Client: How does a nanobody hold a site where greasy side chains lie among charges of both signs? My target is a TonB-dependent receptor plug domain-containing protein from a Gemmatimonadales bacterium.

Target sequence: MRVRAQLAMLAGLLVLSACAASSQAGGPARDRNRITAAEMEAVNARTAMDAVRRLRSSWLRGVGGARPVVYVDNIRMGGLEVLERMAVEDISELRFMSGPDATTRYGTGHMGGAILVSTKR

Starting nanobody, numbered sequentially rather than by an antibody scheme: QVQLVESVGGLVQPGDSLRLSCAASGPTFSIFATAWFRQVPGKEREFVSHINAIGRTNYADSVEGRFTISRDSAKRTVYLQMNTLAPEDTAAYYCAASPYLPTRNLGPERYSSWGQGTLVTVSS

Predicted structure:
Amino acid sequence: MRVRAQLAMLAGLLVLSACAASSQAGGPARDRNRITAAEMEAVNARTAMDAVRRLRSSWLRGVGGARPVVYVDNIRMGGLEVLERMAVEDISELRFMSGPDATTRYGTGHMGGAILVSTKR
Amino acid sequence: QVQLVESVGGLVQPGDSLRLSCAASGPTFSIFATAWFRQVPGKEREFVSHINAIGRTNYADSVEGRFTISRDSAKRTVYLQMNTLAPEDTAAYYCAASPYLPTRNLGPERYSSWGQGTLVTVSS
């Protein structure tokens, strides 16, 4: 006697779950203004820029043509190109500061905000 | 491209001090770390020290406490002060520049520009 329990309960039901897979980056408890070393390792990022593009691409958008200013351990280093020069293994975290907050902390010229790189000891 | 010129080295006695300089020219805005390496003929280049654009320094264990790296940004020059020199410090010393901003030492493959080298001889 052959049971056609063709478990054809197909991956079709699993396919419905696949739509949620794209939410990996957006957990409600995540700090959207922070990238940790663990997050950068999990996506195999090589540079700080790679990490921001993969995890927080909205940081790169800027405001009114102004882009974020990059700080490394509280030292102003320049524009976004600095992030291409920083290997992830040297970084403990990345933070984003909005234009208003960056202006309060650093003064004028921060309309696009700031990206703060903290290096490992 | 970036060009690096080391100062003239020298012949010194054990226990003496010597200061090397590395002057940079060209598009120096692309330099995010400057290092000293040394090489004895027939051996691979050995990392000595680096200083990066935010002022962090690292040293090889063999020179820590005796050598000091420093930078004069206005002169675009990096210095290596070598104190308490010993015969095992005899080598060709090379400065090198990197476009990367490391907080730890880099292997020589990460350095894009190199000086011609300068000989330091510590006689016995």
């Amino acid at each position: 006697m052959r049971v056609r329990a063709q478990l054809a309960m197909l991956a079709g039901l699993l396919v419905l779950s696949a739509c949620a897979a794209s939410s990996q980056a957006g957990g409600p408890a995540r700090d959207r203004n922070r990238i940790t070393a663990a997050e950068m390792e999990a996506v195999n990022a090589r540079t700080a820029m790679d990490a921001v593009r993969r995890l927080r691409s909205s940081w790169l958008r800027g405001v009114g043509g102004a882009r974020p200013v990059v700080y490394v351990d509280n030292i102003r280093m320049g524009g976004l190109e600095v992030l291409e020069r920083m290997a992830v293994e040297d970084i403990s975290e990345l933070r984003f500061m909005s234009g208003p907050d960056a202006t309060t902390r650093y003064g004028t010229g921060h309309m696009g905000g700031a990206i703060l790189v903290s290096t490992k000891r | 491209q970036v060009q690096l010129v080391e100062s003239v080295g020298g012949l010194v006695q054990p226990g003496d001090s010597l200061r090397l300089s590395c002057a940079a020219s060209g598009p120096t805005f692309s330099i995010f770390a400057t290092a000293w390496f040394r090489q004895v003929p027939g051996k691979e280049r050995e990392f000595v020290s680096h200083i990066n654009a935010i002022g962090r320094t690292n040293y090889a264990d063999s020179v820590e406490g005796r050598f000091t790296i420093s930078r004069d940004s206005a002169k675009r020059t990096v210095y290596l002060q070598m104190n308490t020199l010993a015969p095992e410090d005899t080598a060709a010393y090379y400065c090198a520049a990197s476009p990367y901003l490391p907080t730890r030492n880099l292997g020589p493959e990460r350095y894009s520009s190199w000086g011609q080298g300068t000989l330091v001889t510590v006689s016995s």

Consultant: It has to cover nonpolar surface while leaving polar groups with partners. The target offers Val72, Ile75 and Met77 on strands, and Arg85, Glu89 and Asp90 in helices. Every binding effect here is a prediction, judged from computer-generated structures rather than measured. Each trial makes replacements in the parent, the best binder so far.

Client: What's the likely effect of phenylalanine 32 to leucine with tyrosine 100 to phenylalanine?

Consultant: Likely a loss in binding. Phe32 in CDR1 rests against target Met77, Val82 and Arg85, and Tyr100 in CDR3 also meets Arg85. The variant has no reliable placement, so either the lost ring or the lost hydroxyl could matter.

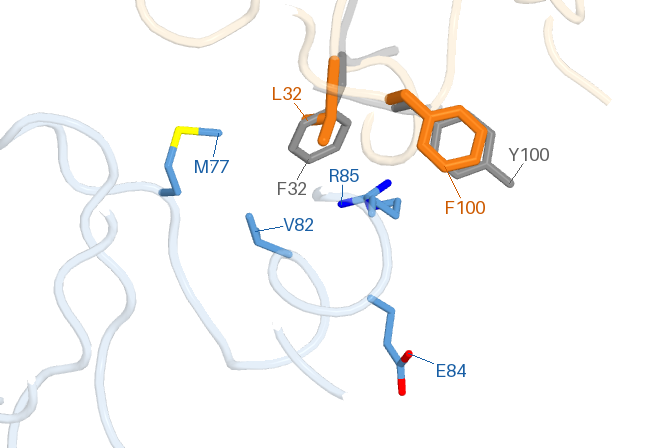
Leucine 32 and phenylalanine 100 near target Met77 and Arg85, with old side chains gray, new ones orange and target residues blue. Throughout, dashed lines are the polar contacts of just the one model drawn; the text goes by what most predictions agree on, which may be fewer bonds.

Client: Should I expect proline 99 to alanine to leave binding intact, or change it?

Consultant: Change it for the worse, by prediction. Pro99 in CDR3 only grazes target Arg85, yet with alanine the docking becomes uncertain. That faint contact doesn't explain the loss.

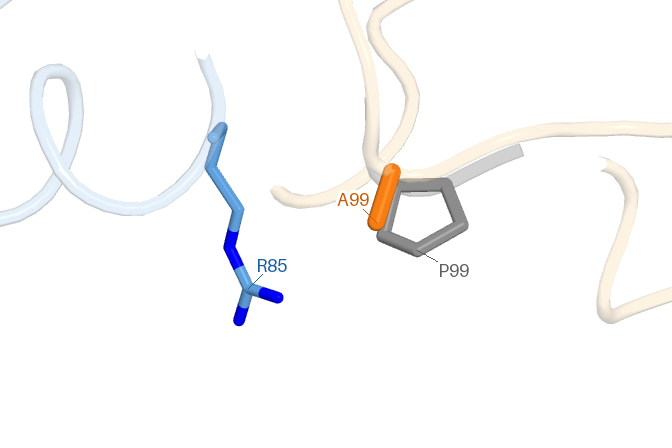
Proline 99 to alanine, beside target Arg85.

Client: Does proline 99 to isoleucine with threonine 103 to valine retain, exceed or fall short of the parent's binding?

Consultant: It is predicted to fall short, with no settled position. Thr103 in CDR3 hydrogen-bonds to target Asp90 and lies against Thr119. Valine has a similar shape but no hydroxyl, a plausible cost, though isoleucine may contribute.

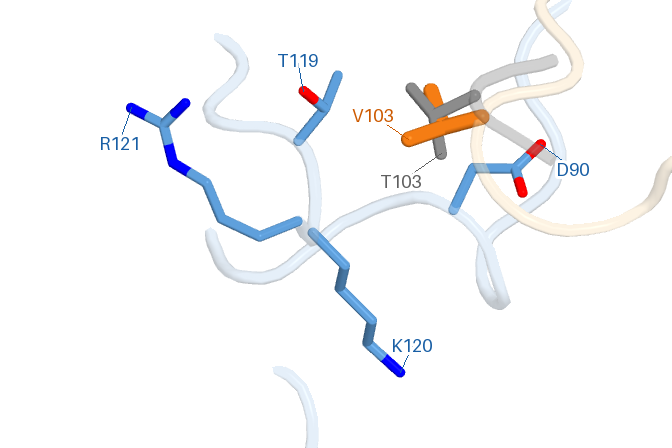
Threonine 103 to valine, near target Asp90 and Thr119.

Client: Is binding better after arginine 56 to serine with proline 99 to aspartate?

Consultant: No, predicted binding is worse and the fit uncertain. Arg56 in CDR2 forms a salt bridge with target Asp73 and hydrogen-bonds to Thr119 and the Lys120 backbone. Serine is probably too short to substitute, but the replacements aren't separated.

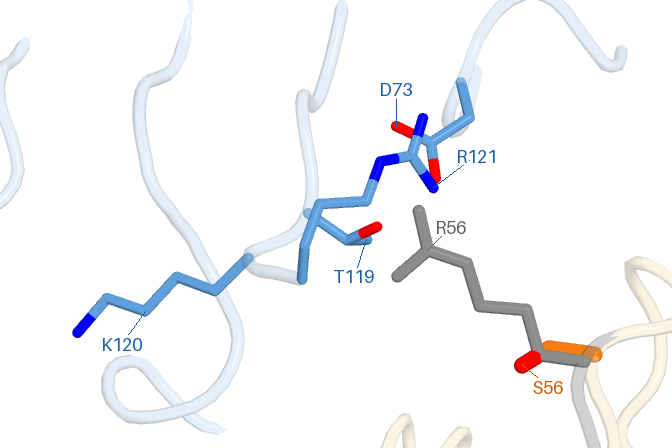
Arginine 56 to serine, near target Asp73, Thr119 and Lys120.

Client: Does proline 99 to aspartate with tyrosine 100 to phenylalanine weaken or strengthen the association?

Consultant: It strengthens it in the prediction. Asp99 turns a glancing contact with target Arg85 into a salt bridge, while Phe100 keeps Arg85 and adds Met86. Opposite charges and extra nonpolar contact may both help. The pair is carried into the new parent.

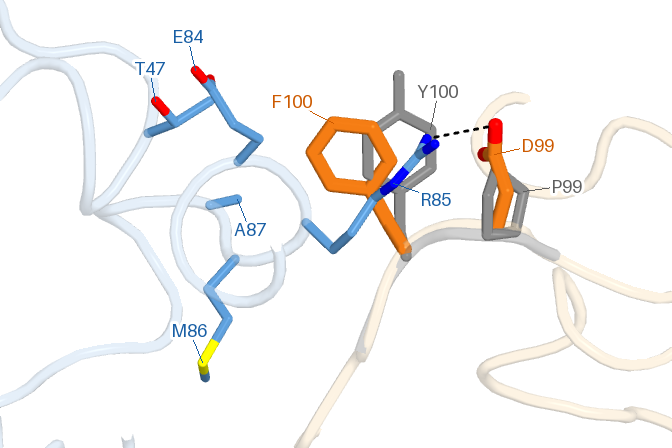
Aspartate 99 and phenylalanine 100, by target Arg85 and Met86.

Client: What should come of isoleucine 54 to tryptophan with leucine 101 to arginine?

Consultant: Likely a large loss, with no dependable arrangement. Ile54 in CDR2 covers target Val72, Ile75 and Met77, where tryptophan may be too bulky. Leu101 in CDR3 makes a backbone-to-backbone hydrogen bond with target Arg85, so arginine could bring like charges together.

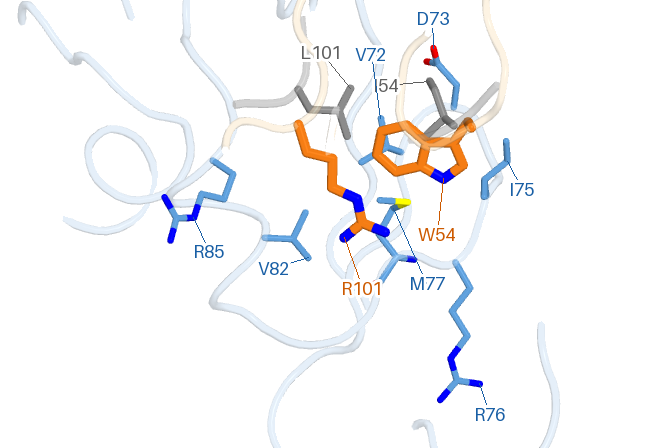
Tryptophan 54 and arginine 101, laid onto the parent's pose, near target Val72, Ile75, Met77 and Arg85.

Client: Would proline 102 to lysine with arginine 104 to glutamate leave binding intact?

Consultant: No, it is predicted to be much worse, and the placement is unresolved. In CDR3, Pro102 just brushes target Asp90, while Arg104 salt-bridges it, hydrogen-bonds to the Glu89 backbone and leans on Arg121. Glutamate may repel those acids, and lysine's share is unknown.

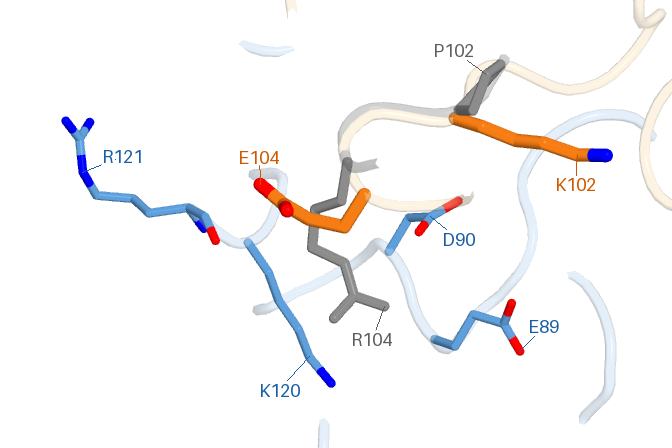
Lysine 102 and glutamate 104, near target Glu89, Asp90 and Arg121.

Client: How does phenylalanine 32 to isoleucine with threonine 103 to aspartate compare with the parent?

Consultant: It falls far short in the prediction, without a trustworthy fit. The ring against target Met77 and Arg85 is removed. Thr103, which rests on target Thr119, becomes an acid near Asp90. Either could be costly.

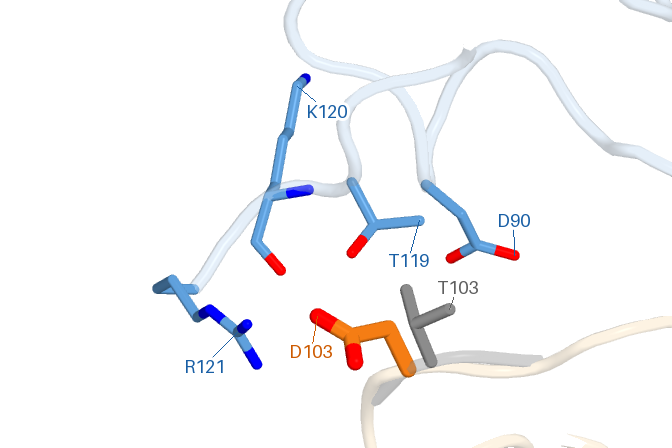
Threonine 103 to aspartate, near target Asp90 and Thr119.

Client: Is binding better with leucine 101 to tryptophan and arginine 104 to leucine?

Consultant: No, predicted binding is worse. Trp101 keeps the backbone bond and adds target Val72, Met86, Asp90 and Thr119. But Leu104 retains only the Arg121 contact, Phe100 leaves target Met86, and Thr103 leaves Thr119. The added packing apparently can't repay those losses.

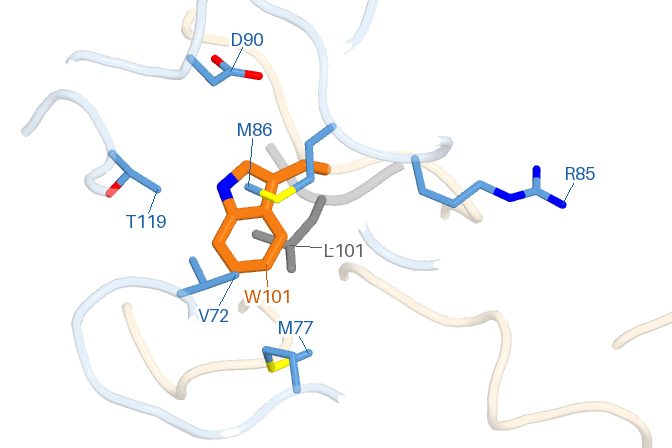
Leucine 101 to tryptophan, among target Val72, Met86, Asp90 and Thr119.

Client: Does phenylalanine 100 to tyrosine with leucine 106 to asparagine weaken or strengthen the association?

Consultant: It is expected to weaken it. Tyr100 stays on target Arg85 but trades Met86 for Ala87. Position 106 in CDR3 has no lasting target contact before or after, so any effect there is probably indirect. The cause remains open.

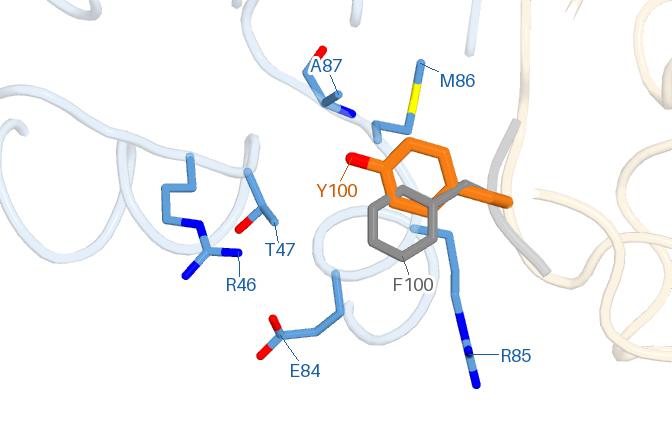
Phenylalanine 100 to tyrosine, by target Arg85, Met86 and Ala87.

Client: What's the likely effect of phenylalanine 32 to tyrosine with leucine 101 to tryptophan?

Consultant: Likely a loss. Tyr32 keeps target Met77 and Arg85, and Trp101 adds Val72, Met77 and Met86. As in the earlier Trp101 variant, Thr103 comes off target Thr119, suggesting that the big ring displaces its neighbor.

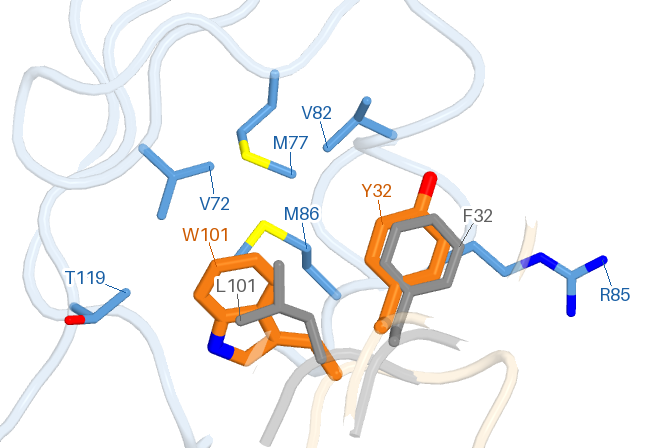
Tyrosine 32 and tryptophan 101, near target Val72, Met77, Arg85 and Met86.

Client: Should I expect phenylalanine 100 to leucine with leucine 101 to valine to change binding?

Consultant: Yes, greatly for the worse by prediction, leaving no convincing docking. Position 100 loses the flat ring that lay on target Arg85 and Met86. Valine branches close to the backbone and might disturb position 101's hydrogen bond to Arg85.

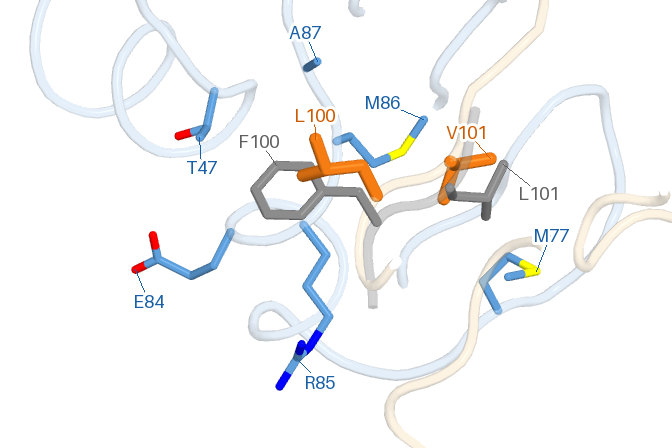
Leucine 100 and valine 101, near target Arg85 and Met86.

Client: Does proline 102 to isoleucine retain, exceed or fall short of the parent's binding?

Consultant: It is predicted to exceed it. Where proline skimmed target Asp90, isoleucine settles against Thr119, which Thr103 releases. Asp99 gains a backbone hydrogen bond to target Arg85, and Leu101 now presses on that residue. Better nonpolar contact and a freer backbone may explain it. Ile102 joins the parent.

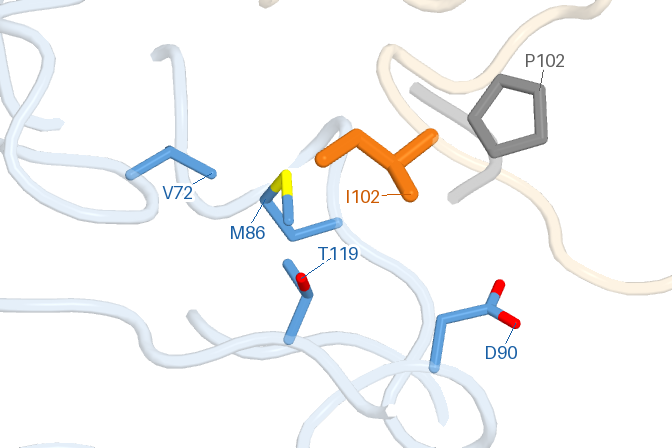
Proline 102 to isoleucine, near target Asp90 and Thr119.

Client: Is binding better after aspartate 99 to valine with phenylalanine 100 to tyrosine?

Consultant: Better, yes, as modelled. Val99 gives up the backbone bond to target Arg85 and hardly meets it, while Tyr100 keeps Arg85 but drops Met86 and Ala87. Leu101 loses its packing on Arg85, and Arg104 its bonds to the target's Glu89 backbone and Asp90 side chain. However, Thr103 gains two hydrogen bonds with target Asp90, and Arg56 gains one to the Lys120 backbone. The benefit seems to come from repositioning, and both replacements are kept.

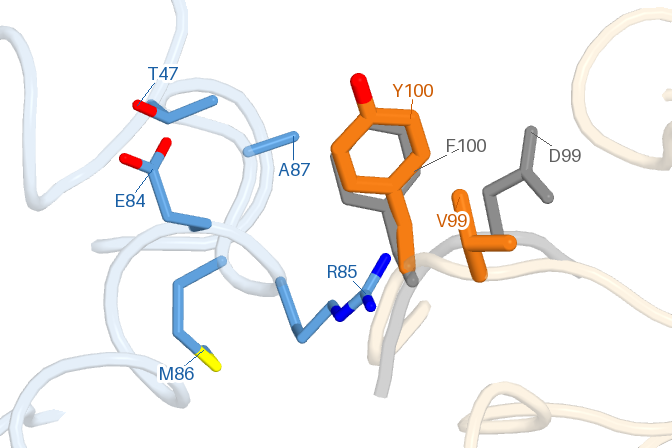
Valine 99 and tyrosine 100, by target Arg85, Met86 and Ala87.

Client: Does arginine 56 to serine with tyrosine 100 to phenylalanine weaken or strengthen the association?

Consultant: It weakens it greatly in the prediction. Ser56 loses arginine's hold on target Thr119, Lys120 and Arg121. Ile54 leaves target Asp73, and Thr103's bonds to Asp90 vanish. Phe100 adds target Met86 and Ala87, with further gains around Arg85, but these apparently don't compensate.

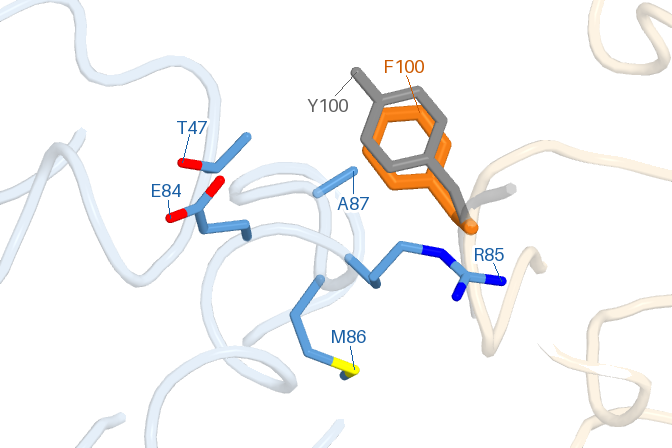
Tyrosine 100 to phenylalanine, by target Arg85, Met86 and Ala87.

Client: On this parent, what's the likely effect of phenylalanine 32 to leucine with tyrosine 100 to phenylalanine?

Consultant: Likely a large loss. Leu32 no longer holds target Arg85, although Phe100 again adds Met86 and Ala87. Thr103 loses a bond to the target's Lys120 backbone, and binder Arg110 its packing on Glu89. The missing ring is a suspect, though never tested alone.

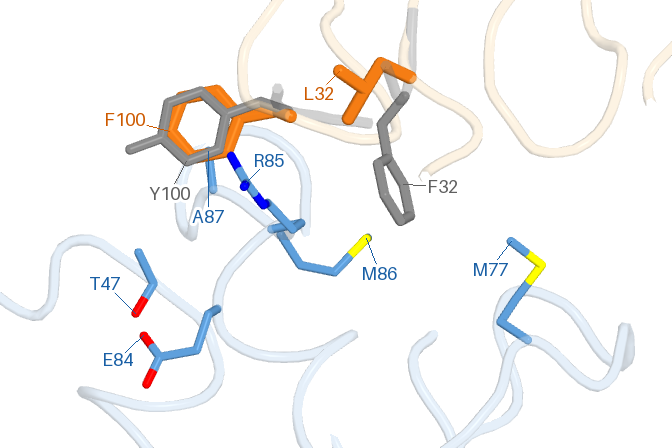
Leucine 32 and phenylalanine 100, near target Met77, Arg85 and Met86.

Client: Would phenylalanine 32 to isoleucine with valine 99 to isoleucine leave binding intact?

Consultant: No, it is predicted to worsen sharply. Ile32 only skims target Arg85. Ile99 gains a backbone bond there, and neighboring CDR3 residues add contact with Arg85 and Met86. But Thr103 loses its bonds to target Asp90, and Arg56 its bond to Lys120, perhaps the costlier side of the trade.

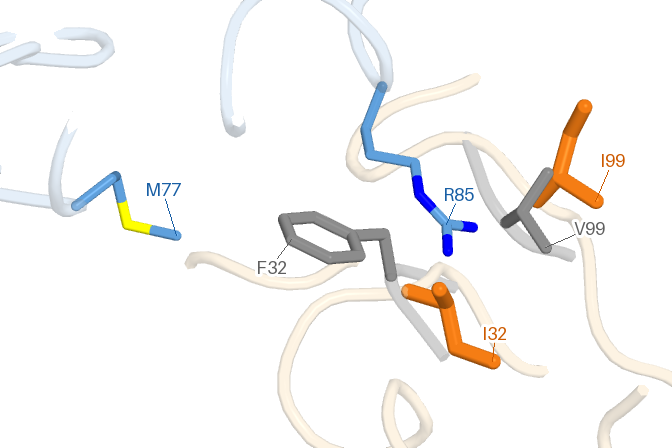
Isoleucines 32 and 99, near target Met77 and Arg85.

Client: How does alanine 53 to histidine with arginine 104 to asparagine compare with the parent?

Consultant: It is predicted to fall far short, with no clear placement. Ala53 in CDR2 lightly contacts target Met77, where histidine might crowd. Arg104 makes a backbone bond to target Asp90 and lies along Lys120 despite their like charges. Asparagine removes that repulsion but may be too short to pack there.

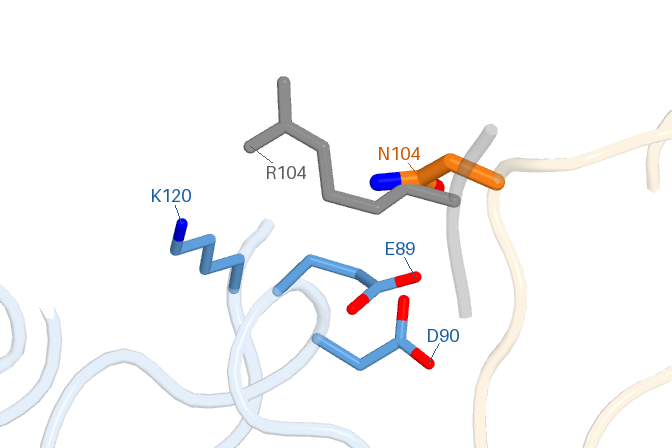
Arginine 104 to asparagine, near target Glu89, Asp90 and Lys120.

Client: Which design comes out best?

Consultant: The one carrying proline 99 to valine and proline 102 to isoleucine, with Tyr100 restored. Its predicted binding is far better than the start's, and its modelled interface is confident.

Final sequence: QVQLVESVGGLVQPGDSLRLSCAASGPTFSIFATAWFRQVPGKEREFVSHINAIGRTNYADSVEGRFTISRDSAKRTVYLQMNTLAPEDTAAYYCAASVYLITRNLGPERYSSWGQGTLVTVSS

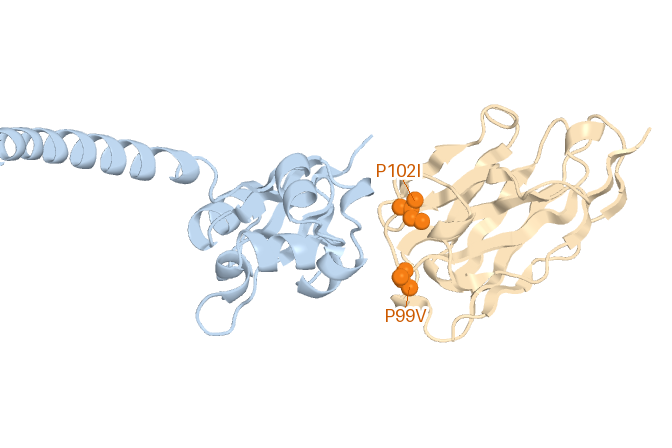
The whole final complex, with the target pale blue, the binder pale orange and side chains that differ from the start as orange spheres.

Client: So what does this target want from a binder?

Consultant: The predictions favor aromatic rings at binder positions 32 and 100 against target Arg85, with Leu101 bonding to its backbone. Ile54 covers the nonpolar patch of target Val72, Ile75 and Met77. Isoleucine suits position 102, and valine suits 99 when paired with Tyr100.

On the polar side, they favor long Arg56 reaching target Thr119 and the Lys120 backbone, Thr103's hydroxyl and Arg104's backbone at target Asp90, Asn105 at Glu89, and Arg110 salt-bridging both acids.

They disfavor variants that remove those rings, shorten Arg56 or Arg104, put acids at 103 or 104, or add bulk at 53, 54 or 101. These warnings come from paired replacements, so individual blame is uncertain. Extra packing around target Met86 tends not to pay when polar contacts elsewhere are lost.